# Side-chain changes in a minibinder against a DNA methyltransferase

The target was 6-O-methylguanine DNA methyltransferase from Corynebacterium, a member of a family associated with the repair of alkylated DNA. The sequence used may represent one domain of the protein.

Target sequence: MSEPEDVAQHVLNIAALIPPGNVSTYGEVGKAAGVGPRQVGSIMRQWGSRVSWWRVIKADGTSHDFDRAQAHWEAEGIPLRGKAVRMDLCGLDHKDLGNIAKQ

The modelled site lay across loops and neighbouring helices, where prolines and glycines mixed with aliphatic, polar and charged residues. The binder was a helical miniprotein of 93 residues.

Starting sequence: MPKVLELVEKLTKETKEEVFPKLSEEERKKGEKLVKKIEKILKEVKKRGKPTKEEVEEAFYAAFELIIRAGYPELYKKLPELKEEYLKWLREN

Computed backbone of the complex, before any changes:
């Protein structure tokens, strides 16, 4: 694939809006991009290394790759409870992402 | 009081003085709730003389939410310094 898909690039651009110290979910990124969480997951598996993939996580605050994500979360001051991110403190929804995009 | 919390306190005062008067009661409802949460934390920190890690985390993220979720885009300029001081405090404590 020599050309990026418009949908994949759009998802990656939205994921890139998540500032250090915050996270969002596959579902909320999907709402912002107009695609489902499963498609966001597929795009992140294929292209996530180009963005801060540790900031796009499951709705329950867990990551597929806790060990790798943990170092990033700690560096950014992301609060945890056990192995899950405190989504109540630092989770962003699609409306938050839309507000950030307008800045 | 640590610098990160001084910045949070300054932000809440500016929000109450500069932003809330421009909003309807319904529009400022979320921001007022966040400001009250922050003020309660700061009162306890001042009474005790120093913050817990949880208090700093909760105050910082309430302030962050005030900036981005409550729709006060003119306050976005304060975010870089606030984040810098938060991370600094975490490294030192």
């Amino acid at each position: 694939m020599s050309e990026p898909e418009d949908v994949a690039q759009h998802v990656l651009n939205i994921a890139a809006l998540i500032p250090p110290g915050n996270v969002s979910t596959y579902g909320e990124v999907g709402k912002a991009a107009g695609v489902g969480p499963r498609q966001v997951g597929s795009i992140m598996r294929q292209w996530g290394s180009r963005v801060s993939w540790w900031r796009v996580i499951k709705a329950d605050g867990t990551s597929h790759d806790f060990d790798r994500a943990q170092a990033h979360w700690e560096a950014e001051g992301i609060p945890l409870r056990g192995k899950a991110v405190r989504m109540d403190l630092c989770g962003l929804d699609h409306k938050d992402l839309g507000n950030i995009a307008k800045q | 009081m640590p610098k990160v919390l001084e910045l949070v306190e300054k932000l809440t005062k500016e929000t109450k003085e500069e932003v809330f008067p421009k909003l309807s009661e319904e529009e400022r409802k979320k921001g007022e709730k966040l400001v009250k949460k922050i003020e309660k934390i700061l009162k306890e920190v001042k009474k005790r003389g120093k913050p817990t890690k949880e208090e700093v985390e909760e105050a910082f993220y309430a302030a962050f939410e005030l900036i981005i979720r409550a729709g006060y885009p003119e306050l976005y300029k304060k975010l870089p310094e606030l984040k810098e001081e938060y991370l600094k405090w975490l490294r030192e404590n």

All structures and binding outcomes here came from computation, not experiment. Each design was made from, and compared with, the reference, meaning the best design up to that point. The first reference was the starting sequence, which could not be placed reliably on the target.

## 1. p.Arg69Lys

With p.Arg69Lys, in binder helix 3, computed binding went down. Lysine kept the positive charge but replaced the broad guanidinium group with a compact amine. Neither version had a dependable binding position, so contacts could not explain the result.

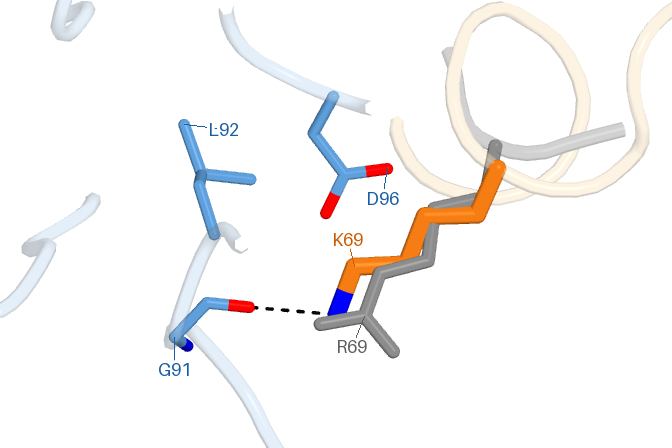
The change p.Arg69Lys, with the old side chain in gray, the new one in orange, and target Gly91, Leu92 and Asp96 in blue. Throughout, dashed lines are the polar contacts of just the one model drawn; a bond that most other predictions lack is treated as absent in the text.

## 2. p.Tyr76Glu

The change p.Tyr76Glu, in binder helix 4, ranked worse. An aromatic ring gave way to a negative charge, but with the placement uncertain before and after, no particular interaction could be blamed.

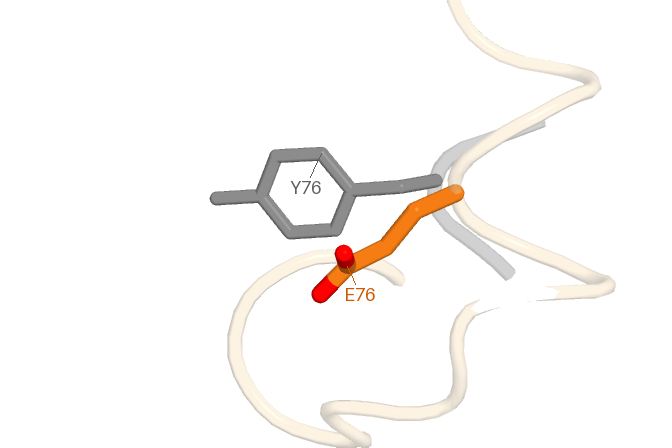
The change p.Tyr76Glu, with the old binder laid onto the new pose and no target residue near enough to draw.

## 3. p.Tyr61Arg

In binder helix 3, p.Tyr61Arg gave a poorer predicted binder. A flexible, positive side chain replaced the phenol ring, and how either met the target remained unresolved.

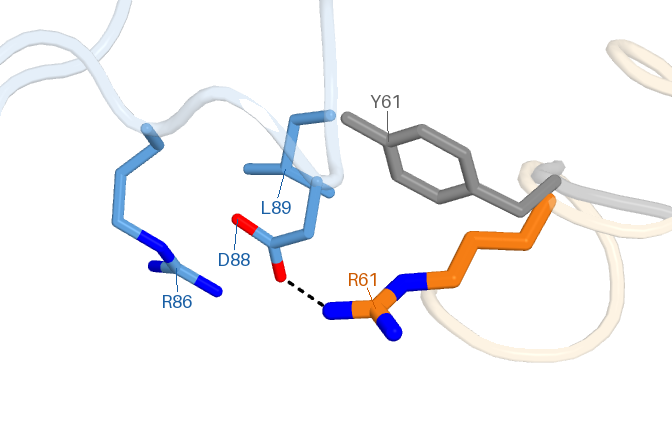
The change p.Tyr61Arg near target Arg86, Asp88 and Leu89, with the old binder overlaid on the new pose.

## 4. p.Lys83Met

The helix 4 change p.Lys83Met was predicted to be harmful. Methionine removed the charge while keeping a long, flexible chain. Both complexes were too uncertain to interpret.

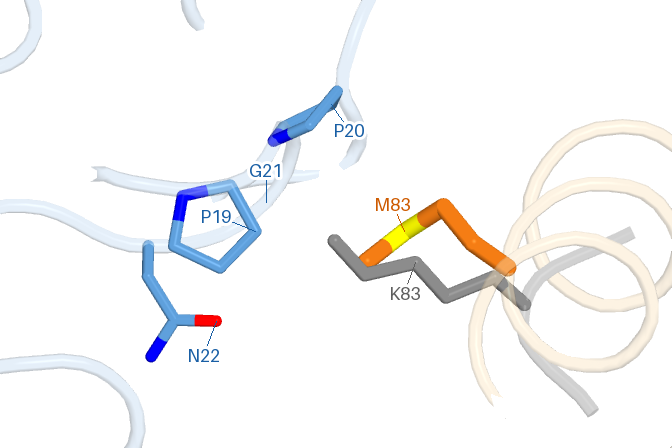
The change p.Lys83Met beside target Pro19, Pro20, Gly21 and Asn22.

## 5. p.Arg69Tyr

Placing an aromatic ring in helix 3 through p.Arg69Tyr lowered computed binding. There were again no trustworthy contacts to compare, and the starting sequence remained the reference.

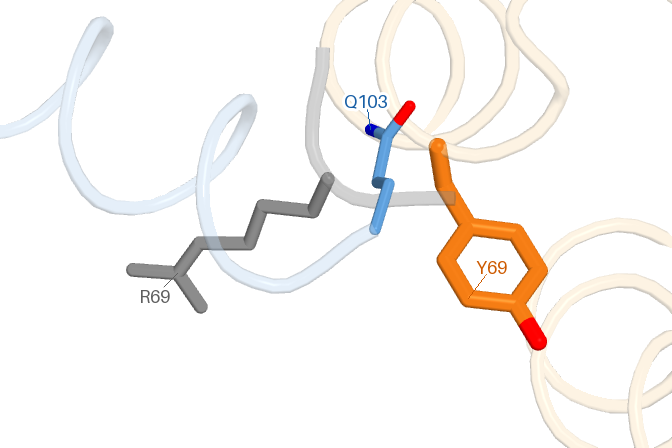
The change p.Arg69Tyr near target Gln103, with the old binder superimposed on the new pose.

## 6. p.Glu57Thr

With p.Glu57Thr, in helix 3, computed binding went up sharply. The binder now took a well-defined position, with its Thr57 resting against target Pro79. A proline ring offers a nonpolar surface and no compensation for a charge, so a short side chain bearing a methyl group probably suited it better than glutamate did. This design became the reference.

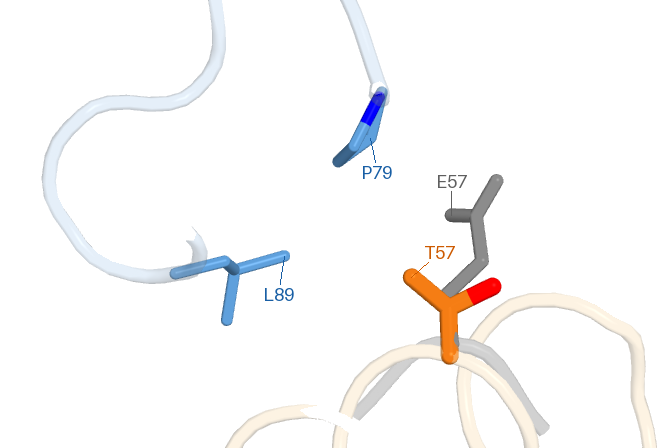
The change p.Glu57Thr with target Pro79 and Leu89.

## 7. p.Glu54Lys

The charge reversal p.Glu54Lys, in helix 3, ranked far worse. Binder Glu54 had formed a salt bridge with target Arg86, whereas lysine found no lasting partner. Farther away, binder Lys83 lost its hydrogen bond to the backbone of target Glu76. Replacing an attractive pair with two positive charges plausibly unsettled the wider interface, and Glu54 was kept.

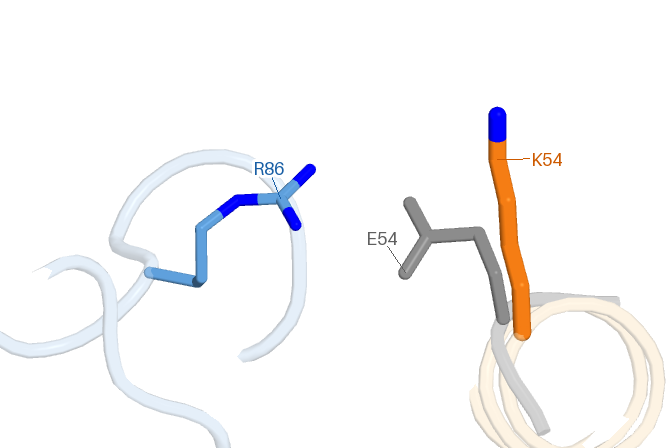
The change p.Glu54Lys with target Arg86.

## 8. p.Arg69Lys

Repeated in the presence of Thr57, p.Arg69Lys gave a poorer predicted binder. Binder Arg69 had only grazed target Asp96 and Asn99. Lysine formed a salt bridge with Asp96, and the backbone of binder Gly71 gained a hydrogen bond to target Gln103. These apparent gains did not explain the decline, a reminder that added contacts need not improve a design.

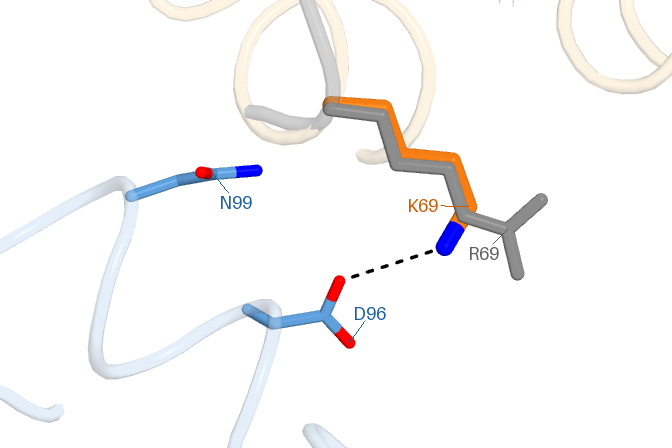
The change p.Arg69Lys beside target Asp96 and Asn99.

## 9. p.Thr57Met

Computed binding fell steeply with p.Thr57Met. Both side chains lay against target Pro79, but with methionine the hydrogen bond from binder Lys83 to the backbone of target Glu76 disappeared. Since glutamate and methionine both fared much worse than threonine, removing the charge was evidently not enough. The position probably needed a compact residue that let the helix sit close.

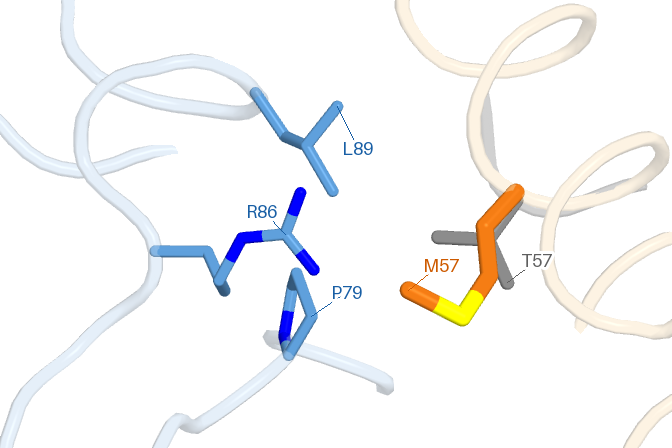
The change p.Thr57Met among target Pro79, Arg86 and Leu89.

## 10. p.Tyr61Phe

Removing a hydroxyl group through p.Tyr61Phe was predicted to be very harmful. Binder Tyr61 had hydrogen-bonded to the backbones of target Gly21 and Gly77 while nestling against Gly21, Pro79, Leu89 and Cys90. Phenylalanine kept the last three contacts but lost the hydrogen bonds and the packing with Gly21. Glycine leaves its backbone accessible, and the hydroxyl seemed to use that access to anchor the ring between target loops.

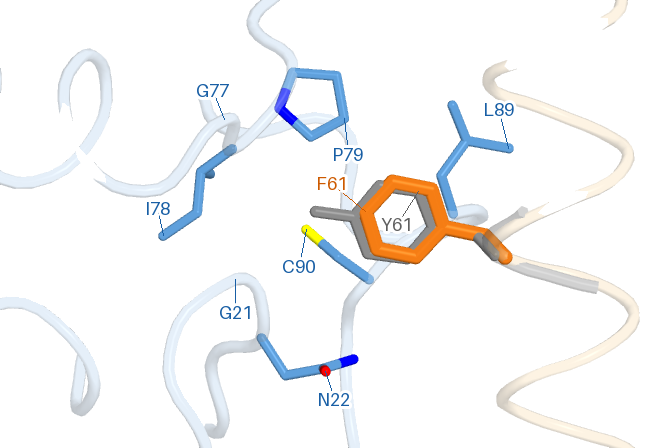
The change p.Tyr61Phe with target Gly21, Gly77, Pro79, Leu89 and Cys90.

## 11. p.Glu65Lys

Another charge reversal in helix 3, p.Glu65Lys, produced a far better predicted binder. Binder Glu65 had made no consistent contact, whereas lysine hydrogen-bonded to the backbone of target Gly91. An amine can donate a hydrogen bond to a backbone carbonyl and a carboxylate cannot, which likely contributed to the gain. The new reference carried Thr57 and Lys65.

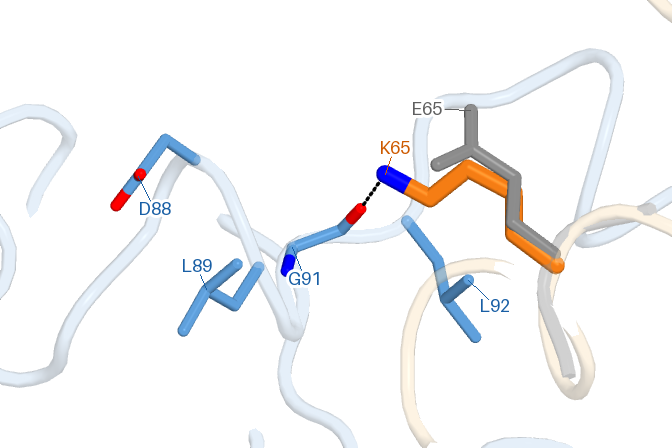
The change p.Glu65Lys near target Asp88, Leu89, Gly91 and Leu92.

## 12. p.Glu58Trp

The design with p.Glu58Trp, in helix 3, ranked about level with the reference. Binder Glu58 had brushed target Arg86 and Leu89. Tryptophan leaned on Leu89, and binder Lys65 gained a hydrogen bond to that residue's backbone. The position apparently had room for a large ring without profiting from it, and the change was not kept.

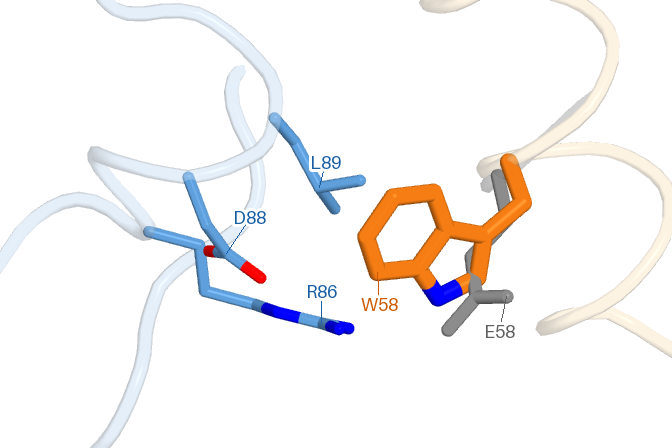
The change p.Glu58Trp beside target Arg86, Asp88 and Leu89.

## 13. p.Tyr61Ile

With p.Tyr61Ile, computed binding went down greatly. Isoleucine still touched target Gly21 and Cys90, but lacked tyrosine's hydrogen bond to the Gly21 backbone and its contacts with Pro79 and Leu89.

The binder also shifted. Its Glu54, Thr57 and Phe64 parted from target Arg86, Pro79 and Asn22, respectively. In exchange, binder Lys65 and Tyr86 hydrogen-bonded to the backbones of target Leu89 and Glu76, and binder Lys83 met target Pro20. These gains did not compensate, suggesting that Tyr61 helped set the position of the whole helix.

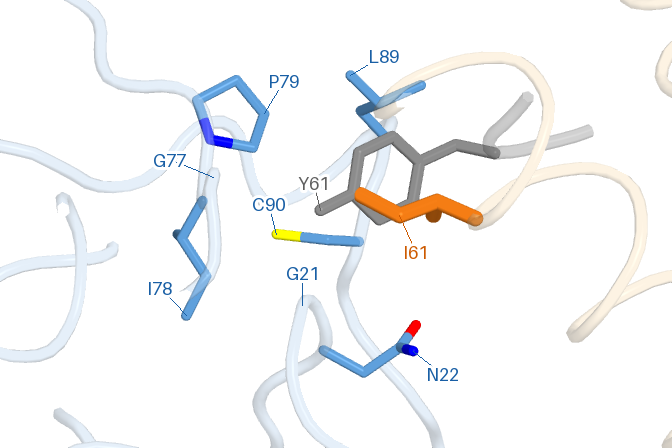
The change p.Tyr61Ile with target Gly21, Asn22, Pro79, Leu89 and Cys90.

## 14. p.Tyr72Phe

In a binder loop, p.Tyr72Phe was predicted to be harmless, with no real gain. Either ring made only glancing contact with target Gln103, so this hydroxyl, unlike that of binder Tyr61, seemed to do little at the interface. The reference kept Tyr72.

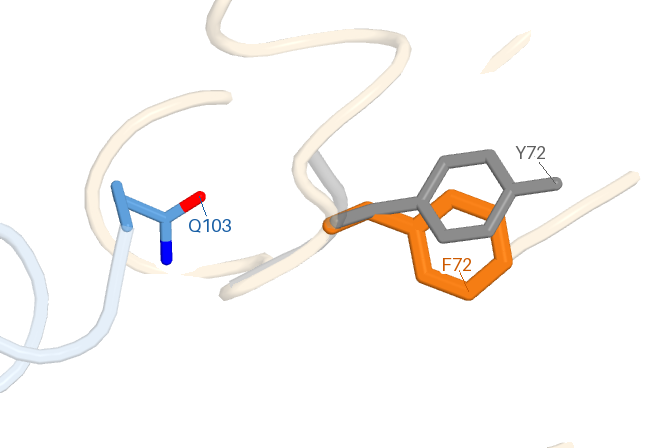
The change p.Tyr72Phe near target Gln103.

## 15. p.Lys83Tyr

The helix 4 change p.Lys83Tyr ranked better. Tyrosine preserved the hydrogen bond that lysine had made to the backbone of target Glu76, and added packing against target Pro20, Gly21 and Glu76. Binder Leu87 and Leu90 came into contact with target Glu76 and Gly77, respectively, and binder Lys65 gained a hydrogen bond to the backbone of target Leu89.

A flat ring with a polar tip probably suited this surface because it could both cover it and bond to it. Methionine, tried on the starting sequence, offered neither ring nor donor. Tyr83 joined Thr57 and Lys65 in the reference.

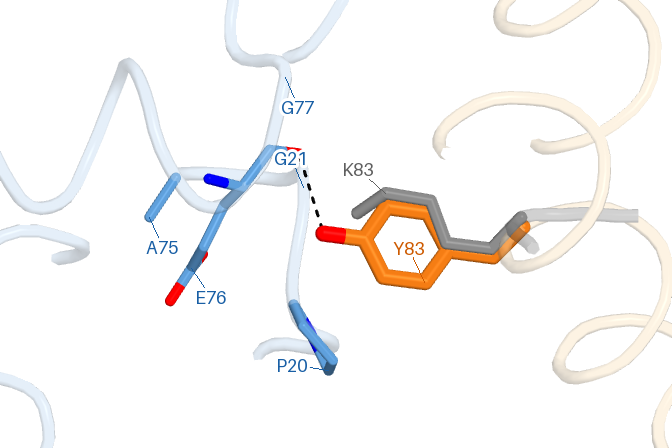
The change p.Lys83Tyr among target Pro20, Gly21, Ala75, Glu76 and Gly77.

## 16. p.Tyr61Arg

On this reference, p.Tyr61Arg made a poorer predicted binder. Arginine hydrogen-bonded to the backbones of target Gly21 and Gly77 and touched Leu89 and Cys90, but lost tyrosine's packing against Gly21 and Pro79. Binder Thr57 also left target Pro79, while target Leu89 lost its packing with binder Glu58 and its backbone hydrogen bond from binder Lys65.

The decline was milder than with phenylalanine or isoleucine, although the references differed. Hydrogen bonding may therefore have preserved part of tyrosine's role, with the ring needed for the full fit.

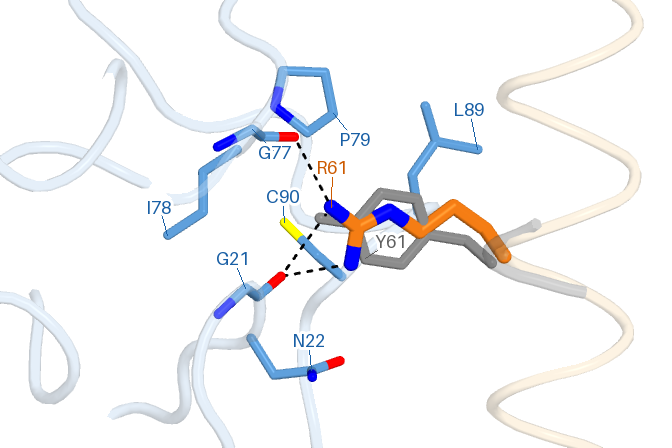
The change p.Tyr61Arg with target Gly21, Gly77, Pro79, Leu89 and Cys90.

## 17. p.Ile68Val

Computed binding hardly moved with p.Ile68Val, in helix 3. Binder Ile68 had sat against target Leu92, Asp96 and Ile100. The smaller valine lost Leu92, but its backbone hydrogen-bonded to target Asn99, and binder Tyr61 gained a bond to the backbone of target Gly77. Losses and gains may have balanced, and Ile68 stayed.

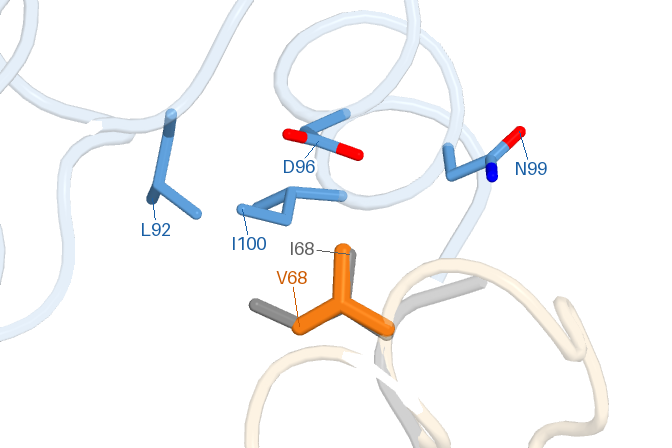
The change p.Ile68Val beside target Leu92, Asp96, Asn99 and Ile100.

## 18. p.Pro73Gln

The change p.Pro73Gln, in helix 4, left the ranking essentially unchanged. Proline and glutamine both only skimmed target Gln103, consistent with a tolerant position at the rim of the interface. The change was not carried forward.

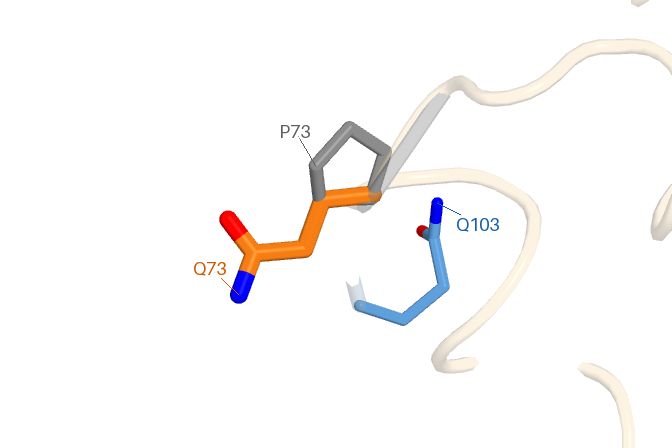
The change p.Pro73Gln near target Gln103.

## The best design and what the predictions favored

The best design carried p.Glu57Thr/p.Glu65Lys/p.Lys83Tyr. It ranked far better than the start, and its interface was predicted with confidence.

Final sequence: MPKVLELVEKLTKETKEEVFPKLSEEERKKGEKLVKKIEKILKEVKKRGKPTKEEVTEAFYAAFKLIIRAGYPELYKKLPELYEEYLKWLREN

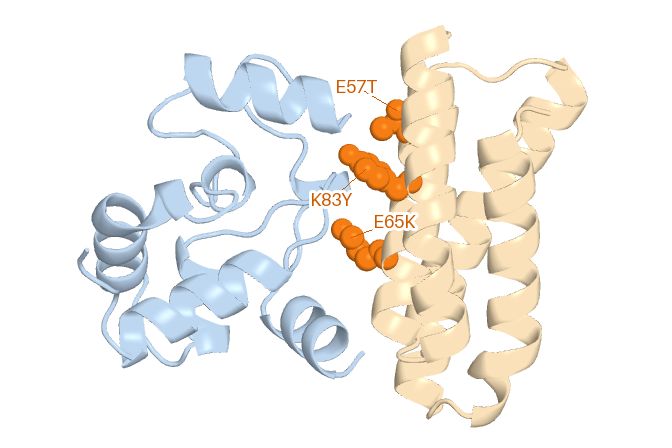
The whole final complex, with the target in pale blue, the binder in pale orange and the side chains of p.Glu57Thr/p.Glu65Lys/p.Lys83Tyr as orange spheres.

Binder helices 3 and 4 carried the modelled interface. On helix 3, the predictions favored an acid at position 54 facing target Arg86, a compact threonine at 57 against target Pro79, and a lysine at 65 reaching the backbones of target Leu89 and Gly91. At position 61, and at 83 on helix 4, they favored tyrosine, which combined packing against proline and glycine with a hydrogen bond to the target backbone.

Around these, binder Phe64 covered target Pro19 and Asn22, binder Ile68 and Tyr76 met target Ile100, and binder Tyr86, Leu87 and Leu90 lined target Glu76 and Gly77. Binder Glu58 and Arg69 ended in salt bridges with target Arg86 and Asp96, respectively. Binder positions 58, 68, 72 and 73 each tolerated the one alternative tried, while 64, 86, 87 and 90 were never varied.

The predictions argued against a positive charge at binder position 54, long side chains at 57, an acid at 65, and giving up either the ring or the hydroxyl at 61. For less clear reasons, they also disfavored lysine or tyrosine at 69, glutamate at 76 and methionine at 83. Overall, they favored side chains that fitted closely against the target's loops and offered hydrogen bonds to its exposed backbone.